The target was the ArnR1-like winged helix-turn-helix domain-containing protein from Bacteriophage sp.

Target sequence: MNTIDRKFQIKLLKEMLKVYPHEYVNYPTSSTPISRELLSNLEDLVSRGFIEIRTHEGDEGRIDAIMTNITEEGRKFLATLSD

Starting minibinder sequence: NKNKYDVQIEIMKELKKRYIKEAKKEGVKVESEDEAMDVATELYNELIAEAKDKFDLSSDESWKKALKNPKFKKLMDKYAKRRVKELLQ

Computed backbone of the complex, before any changes:
Amino acid sequence: MNTIDRKFQIKLLKEMLKVYPHEYVNYPTSSTPISRELLSNLEDLVSRGFIEIRTHEGDEGRIDAIMTNITEEGRKFLATLSD
Amino acid sequence: NKNKYDVQIEIMKELKKRYIKEAKKEGVKVESEDEAMDVATELYNELIAEAKDKFDLSSDESWKKALKNPKFKKLMDKYAKRRVKELLQ
């Protein structure tokens, strides 16, 4: 069970905005694996239409990078935020 | 043709190499390859945030040209050196 955290999602969107229109890259290592919490929040952002996501699979089919790109709807969402 | 992902990974690996080189030069210990790669990924995202305003990154071909551009390589050096200097403070 993974908690959707809106404050965390806003932080993620702001980081993606810094590289817009290019992809933000997450490159997991054994020291910094991609957590289920991160994945759950990214999937929620995809379902809301705020980001697009793609993955890169390395040689044995293992995901070795996750790339995200903030959408127009995600940018509109950020623009509506006060506080 | 090398796709955009291959170029992105190449930039991260180049940032890792430059970070390790600068760290050794300044006596900063790099604990592991994973640590260096985590740093390189952070530097990548920071680098692109600046580079998008200075270089043409609109197509696969432009990404390939940017990687070969000496000014882009100097920008990679800048980020690697700055990160090592931050660790010394």

All structures and outcomes described here were computed predictions, and none was tested experimentally.

The first mutant carried p.Gln8Arg + p.Tyr44His + p.Ala49Val. In the starting binder, which served as the reference, Gln8 on helix 1 hydrogen-bonded to target Glu23 and Arg54, while Tyr44 and Ala49 on helix 2 lay against target Val25 and Lys18, respectively. Judged against the reference, the mutant's predicted hold was far looser, and it was discarded. Binder Arg8 formed a salt bridge with target Glu23 but approached the positively charged Arg54, and binder Tyr5 lost its hydrogen bonds to target His56 and Asp64. The other two mutated positions kept their partners, and the contacts did not single out a cause.

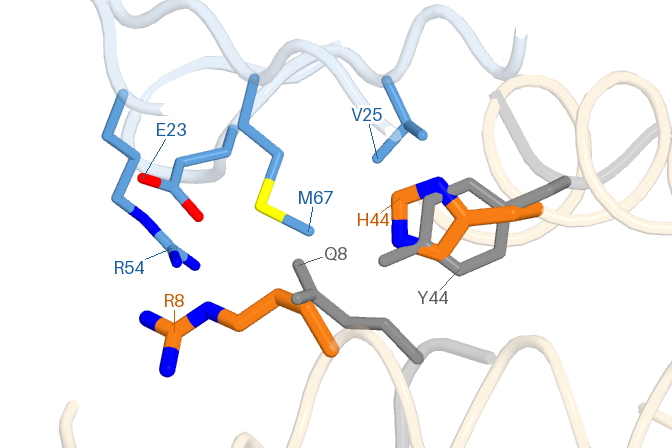
Close-up of p.Gln8Arg + p.Tyr44His, with old side chains in gray, new ones in orange and target Glu23, Val25, Arg54 and Met67 in blue. The close-ups each come from a single predicted structure, whose polar contacts are dashed; some don't hold up in repeat predictions, and the text doesn't count them.

In p.Asn3Thr + p.Gln8Arg + p.Lys13Phe, the same glutamine was replaced alongside binder Asn3 and Lys13, neither of which had a stable target contact. The combination pushed predicted binding upward and became the reference. Binder Thr3 met target Gly58 and hydrogen-bonded to Asp59, binder Phe13 rested on target Tyr27, and binder Asp6 gained a salt bridge to target Arg54. Since Arg8 again lay near a like charge and Tyr5 lost the same bonds, the added loop and aromatic contacts plausibly supplied the gain.

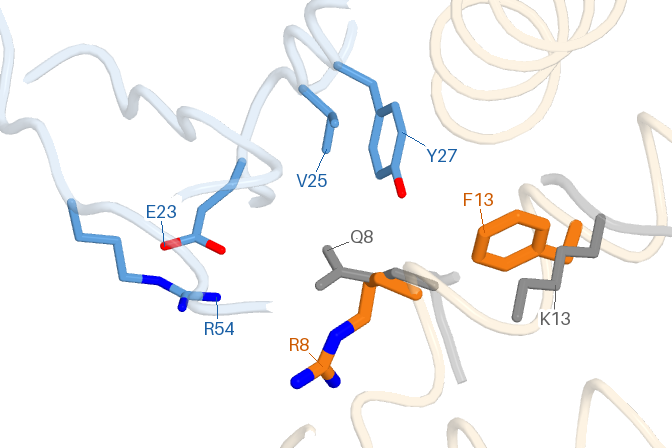
The mutations p.Gln8Arg + p.Lys13Phe with target Glu23, Val25, Tyr27 and Arg54.

The mutant p.Asp34Leu + p.Met37Phe + p.Leu57Asn altered binder Asp34, which touched target Thr29 and hydrogen-bonded to both the backbone and side chain of Ser31. Binder Met37 lay on Tyr27 and Thr29 of the same target loop, and binder Leu57 grazed target His22. The predicted outcome was a large loss of affinity, so the reference stood. No reliable bound arrangement emerged, although leucine's inability to make the aspartate's hydrogen bonds offered one explanation.

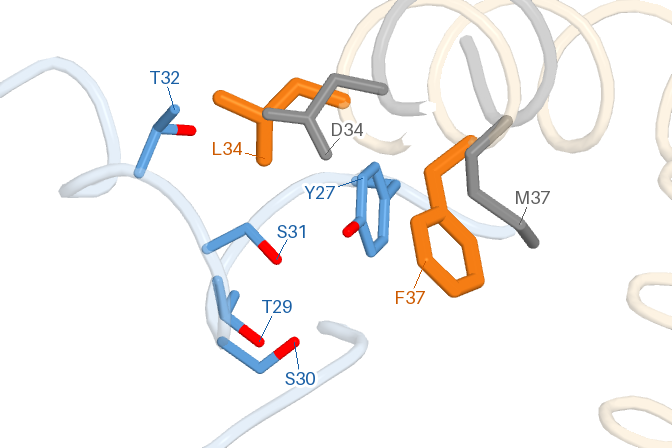
The mutations p.Asp34Leu + p.Met37Phe with target Tyr27 and Thr29 to Thr32.

Next, p.Asp38Ser + p.Tyr44Arg + p.Asn45Met changed three residues of helix 2. Binder Asp38 had hydrogen-bonded to target Thr32, Tyr44 had covered target Val25, and Asn45 had touched target Tyr24 while bonding to the Val25 backbone. These mutations were predicted to strongly disfavor complex formation and were dropped. The binder could not be placed with confidence; lost hydrogen bonds or a new charge beside a nonpolar valine could have contributed.

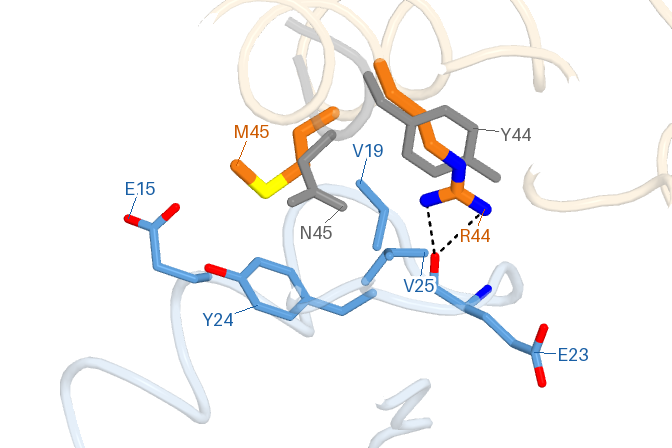
The mutations p.Tyr44Arg + p.Asn45Met with target Val19, Glu23, Tyr24 and Val25.

The pair p.Ala49Asn + p.Lys52Gln replaced binder Ala49, which sat against target Lys18, and binder Lys52, which lay across target Val19, Tyr20 and His22. Grafting it onto the reference greatly loosened the modelled grip, and it was not kept. Asn49 scarcely reached Lys18, while Gln52 retained His22 and bonded to the Tyr20 backbone but left Val19. The polar amides may have provided less nonpolar packing than the alanine methyl group and the long lysine chain.

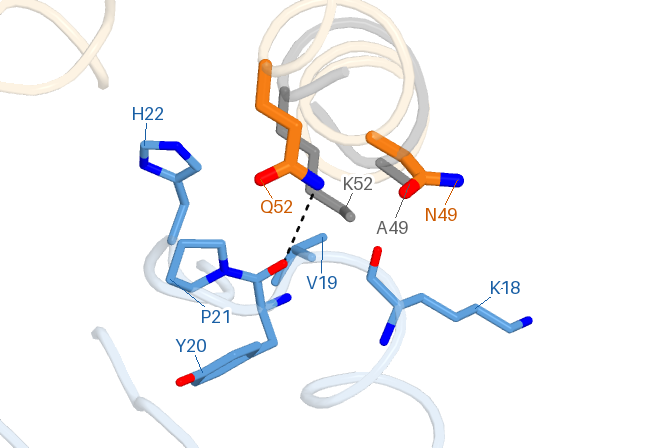
The mutations p.Ala49Asn + p.Lys52Gln with target Lys18 to His22.

The mutations p.Met12Trp + p.Tyr44Phe + p.Asn45Met surrounded target Val25. Binder Met12 had touched it and target Tyr27, Tyr44 had rested on it, and Asn45 had bonded to its backbone. In the prediction, this mutant looked like a much worse binder than the reference, which was retained. No dependable complex was obtained. Tryptophan may have crowded the site, and a methionine side chain could not have reproduced the asparagine's hydrogen bond.

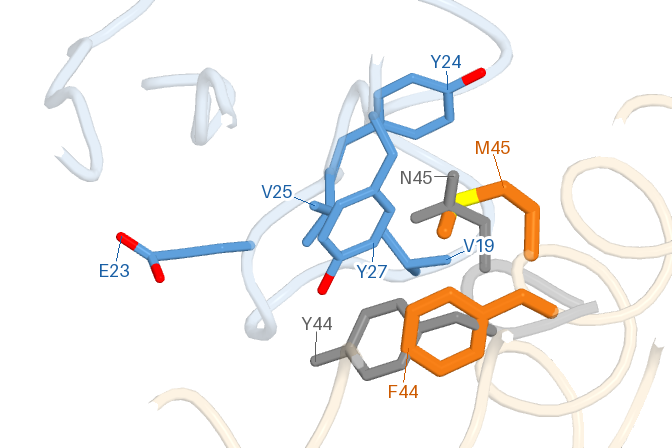
The mutations p.Tyr44Phe + p.Asn45Met with target Tyr24, Val25 and Tyr27.

In p.Asn1Ser + p.Asp34Leu, the binder's terminal Asn1, which had no lasting target contact, was mutated along with Asp34, the hydrogen-bonding partner of target Ser31. Compared with the reference, the computed hold was far looser, and the mutant was set aside. Binder Ser1 remained unengaged, while Leu34 touched only target Thr29. Because position 1 lay outside the interface, the lost bonds to Ser31 were the likeliest cause.

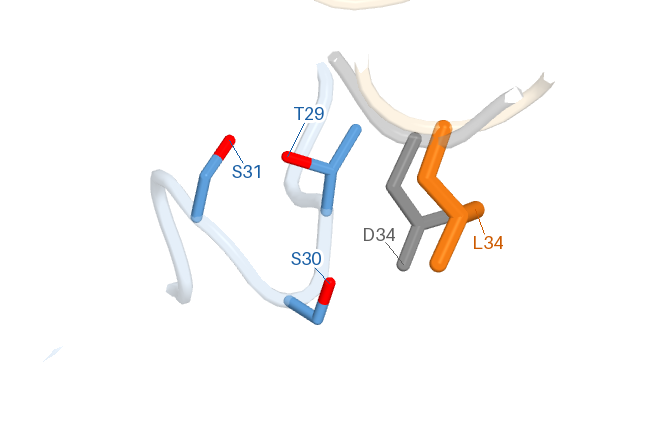
The mutation p.Asp34Leu with target Thr29, Ser30 and Ser31.

The mutant p.Asp34Gln + p.Leu57His put a longer, neutral amide at the binder position facing target Thr29 and Ser31, and replaced the leucine that brushed target His22. It drove predicted binding sharply downward and was not carried forward. Its placement was too uncertain to assign contacts. Glutamine could in principle have formed hydrogen bonds, so polarity alone may have been insufficient at position 34.

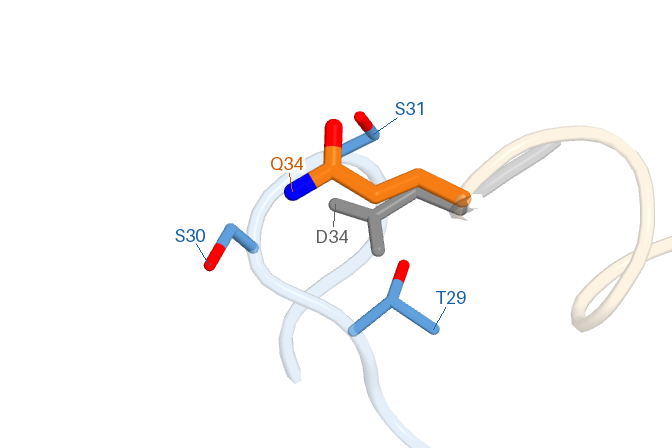
The mutation p.Asp34Gln, laid onto the reference pose, with target Thr29, Ser30 and Ser31.

With p.Asp34Thr + p.Asn45Phe, two binder side chains that bonded to the target backbone, at Ser31 and Val25 respectively, were exchanged together. The prediction was a large fall in affinity, leaving the reference unchanged. No well-defined complex resulted, possibly because helix 2 had lost polar anchors at two separate points along its length.

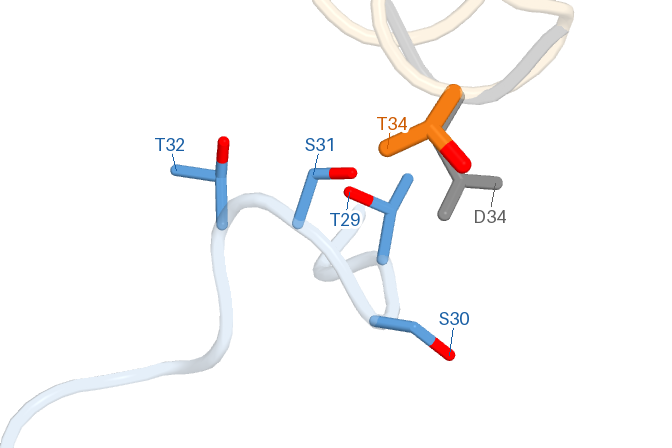
The mutation p.Asp34Thr, superimposed on the reference pose, with target Thr29, Ser30 and Ser31.

The pair p.Met12Ile + p.Glu31Lys changed binder Met12, which spanned target Val25 and Tyr27, and binder Glu31, a loop residue with no persistent target contact. It was predicted to favor complex formation and became the reference. Ile12 touched only Val25, Lys31 stayed free of the target, and binder Thr41 lost its contact with Val25. The contacts therefore did not explain the gain. A less flexible side chain at position 12 or the altered surface charge might have helped.

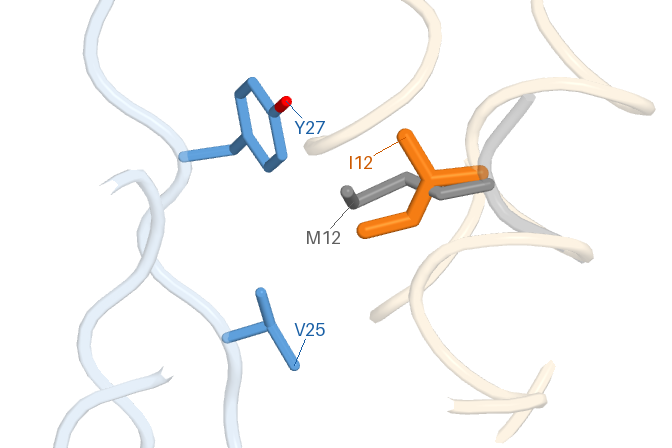
The mutation p.Met12Ile with target Val25 and Tyr27.

The mutant p.Asp34Tyr + p.Asp38Ser + p.Trp63Leu replaced the binder aspartates bonded to target Ser31 and Thr32, together with Trp63 on helix 3, which leaned on target His22. Introducing these mutations greatly weakened the predicted grip, and they were dropped. Tyr34 lay on target Thr29 and Ser30 without hydrogen bonds, while Ser38 and Leu63 made no stable contact. Binder Ile9 and Phe13 also left target Tyr27. Together, these losses apparently outweighed a new salt bridge between binder Arg8 and target Glu23.

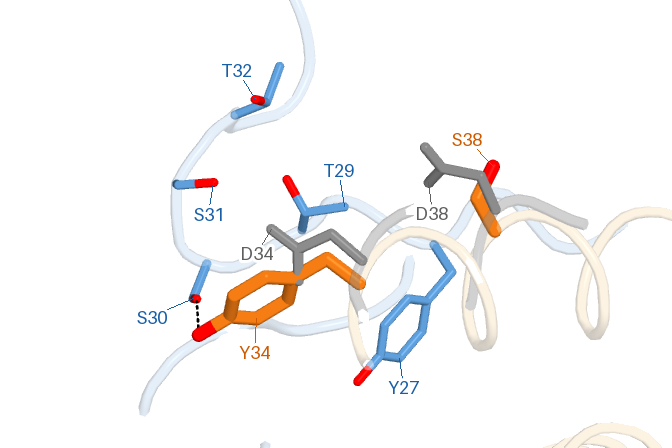
The mutations p.Asp34Tyr + p.Asp38Ser with target Tyr27 and Thr29 to Thr32.

In p.Tyr44Asp + p.Lys52Met + p.Leu57Ala, the binder gave up the tyrosine on target Val25, the leucine skimming target His22, and the lysine that touched target Val19 and His22 and bonded to the Tyr20 backbone. As modelled, the mutant appeared a far poorer binder than the reference and was discarded. Asp44 hardly reached Val25, Met52 kept only His22, and neither Ala57 nor binder Trp63 held a steady contact with that histidine. Thinner packing around both Val25 and His22 probably contributed.

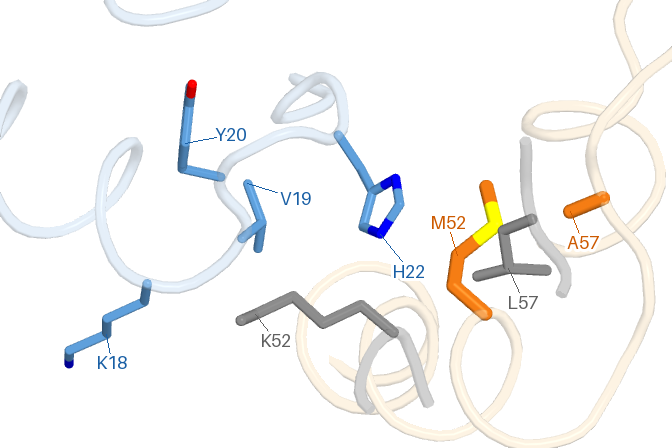
The mutations p.Lys52Met + p.Leu57Ala with target Lys18, Val19, Tyr20 and His22.

The pair p.Asp34Ser + p.Asp38Thr substituted small hydroxyl-bearing residues for the binder aspartates that engaged target Ser31 and Thr32. Relative to the reference, the expected hold was much looser, and neither mutation was kept. No trustworthy bound structure was available for inspection. The neutral hydroxyls may have lacked the reach and hydrogen-bond accepting strength of the carboxylates.

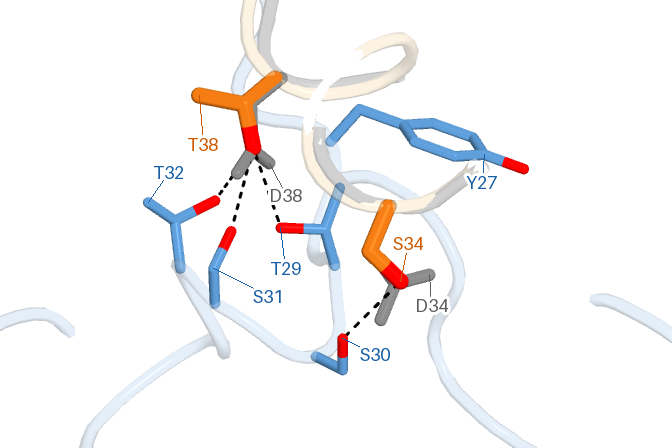
The mutations p.Asp34Ser + p.Asp38Thr with target Tyr27 and Thr29 to Thr32.

The mutant p.Asp34Ile + p.Asp38Tyr + p.Leu57Tyr placed bulkier residues at the binder positions that met target Ser31, Thr32 and, marginally, His22. Overall, it pushed computed binding steeply downward, and the reference stood. Tyr38 settled on target Pro28 and Thr29 and Tyr57 on His22, but Ile34 found no partner, and binder Ile9 and Phe13 lost target Tyr27. The added packing seemed a poor exchange for these contacts and the aspartates' hydrogen bonds.

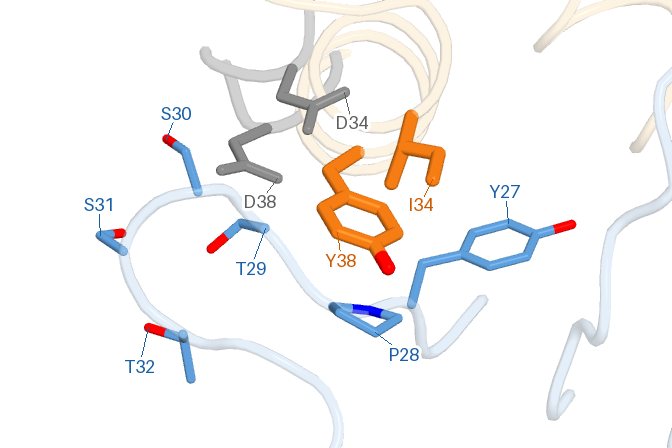
The mutations p.Asp34Ile + p.Asp38Tyr with target Tyr27 to Thr32.

Along binder helix 2, p.Asp34Asn + p.Thr41Leu + p.Ala49Tyr altered the partners of target Ser31, Tyr27 and Lys18, respectively. The predicted result was a large loss of affinity, and the mutant was set aside. Its binding geometry remained unresolved. Asparagine nearly preserved the aspartate's shape, which hinted that charge mattered, but crowding by the larger residues at positions 41 and 49 was equally plausible.

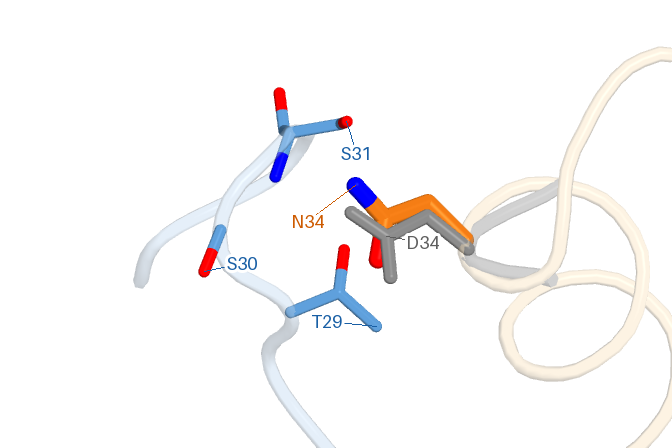
The mutation p.Asp34Asn, laid onto the reference pose, with target Thr29, Ser30 and Ser31.

In p.Asp34Glu + p.Ala49Asp, the binder carboxylate at target Ser31 was extended by one methylene group, and the alanine against target Lys18 became acidic. According to the prediction, this strongly disfavored complex formation, so the reference was retained. No credible pose emerged to support a salt bridge with Lys18. Glutamate may have been too long for the target loop, or aspartate poorly suited to a small packing site within a helix.

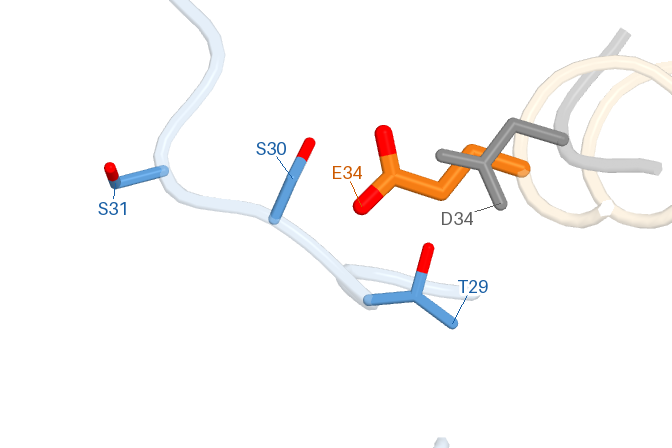
The mutation p.Asp34Glu with target Thr29, Ser30 and Ser31.

The mutant p.Arg8Gln + p.Tyr44His + p.Asp53Glu changed binder Arg8, which lay near target Arg54, Tyr44, which rested on target Val25, and Asp53, which had no stable contact. Grafting these mutations onto the reference improved its predicted grip, and the mutant took its place. Gln8 hydrogen-bonded to target Glu23, His44 kept Val25, and Glu53 remained unengaged. Binder Lys4 gained a salt bridge to Glu23 and binder Tyr5 settled against Glu23 and Arg54, although Lys4 lost its backbone bond to target His56 and binder Asp6 its salt bridge to Arg54. Relief of charge repulsion may have helped. His44 had also appeared in the first mutant, so its own effect remained uncertain.

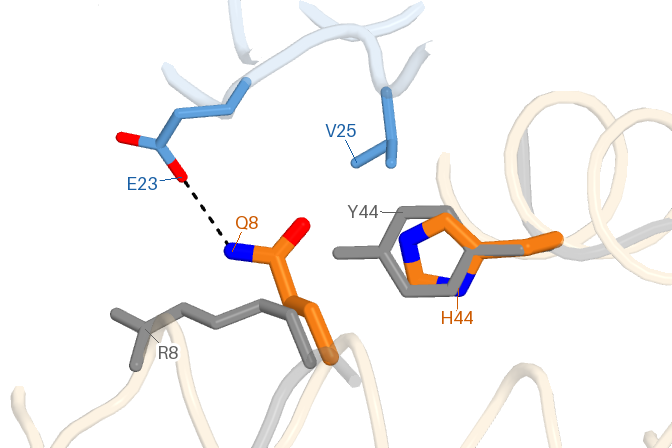
The mutations p.Arg8Gln + p.Tyr44His with target Glu23 and Val25.

The set p.Ile9Phe + p.Met37Leu + p.Lys52Met replaced binder Ile9, nestled among target Tyr27, His56 and Met67, as well as Met37 on target Tyr27 and Lys52 at target Val19, Tyr20 and His22. The mutant looked, in the model, like a much weaker binder than the reference and was dropped. Phe9 reached target Ala65 instead of Met67, Leu37 kept Tyr27, and Met52 lacked the bond to the Tyr20 backbone. Binder Lys4 lost its salt bridge, and binder Asp6 approached the like charge of target Asp59, suggesting that the larger ring might have shifted helix 1.

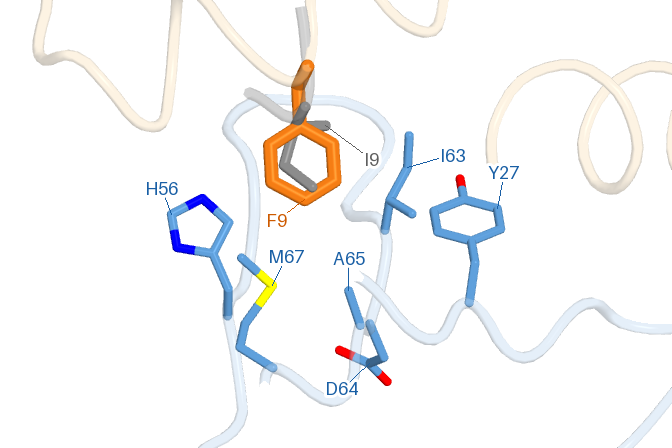
The mutation p.Ile9Phe with target Tyr27, His56, Ala65 and Met67.

The pair p.Met37Arg + p.Thr41Ser altered two binder residues lying against target Tyr27, with Thr41 also touching target Asn26. Judged against the reference, the predicted hold was far looser, and the pair was not adopted. Arg37 contacted target Tyr27 and Thr29, while Ser41 traded its packing for a hydrogen bond to the target Val25 backbone. Binder Lys4 and Gln8 both lost their bonds to target Glu23. Removing a methyl group and adding a charge beside Tyr27 may have disturbed the fit of both helices.

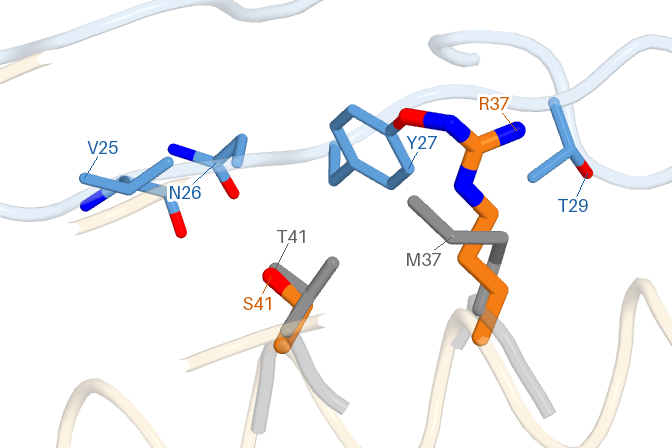
The mutations p.Met37Arg + p.Thr41Ser with target Val25, Asn26, Tyr27 and Thr29.

The best design overall carried p.Asn3Thr + p.Met12Ile + p.Lys13Phe + p.Glu31Lys + p.Tyr44His + p.Asp53Glu, with position 8 restored to glutamine. It was predicted to bind far better than the starting design, and its interface was modelled with confidence.

Final minibinder sequence: NKTKYDVQIEIIFELKKRYIKEAKKEGVKVKSEDEAMDVATELHNELIAEAKEKFDLSSDESWKKALKNPKFKKLMDKYAKRRVKELLQ

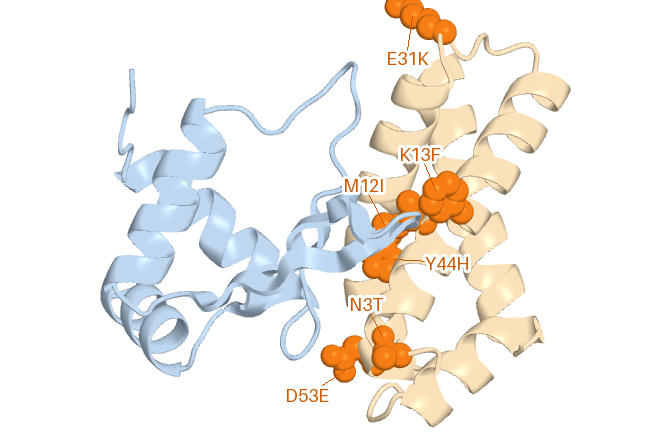
The whole final complex, with the target in pale blue, the binder in pale orange and side chains differing from the start as orange spheres.

Taken together, the predictions favored a binder that covered target Val25 and Tyr27 with largely nonpolar surfaces, supplied by Ile9, Ile12, Phe13, Met37, Thr41 and a histidine or tyrosine ring at position 44. Around this center they favored short polar side chains, with binder Asp34 and Asp38 bonding to target Ser31 and Thr32, and binder Asn45 to the target Val25 backbone. On one flank, the preferred arrangement had binder Lys4 and a neutral Gln8 facing target Glu23, with binder Tyr5 and Asp6 engaging target Arg54 and His56. On the other, a small Ala49 met target Lys18, binder Ile48, Lys52, Leu57 and Trp63 gathered around target His22, and Lys52 also bonded to the target Tyr20 backbone.

The predictions argued most consistently against replacing binder Asp34, since every mutant lacking it fared far worse, even with glutamate or asparagine. They also disfavored combinations that removed binder Asp38, Asn45 or Lys52, enlarged Ile9 or Ala49, altered Met37 or Thr41, or placed arginine or aspartate at position 44. Because every mutant carried several mutations, these individual preferences remained inferences. The favored route was to preserve the hydrogen bonds of helix 2 while adjusting packing and charge in and around helix 1.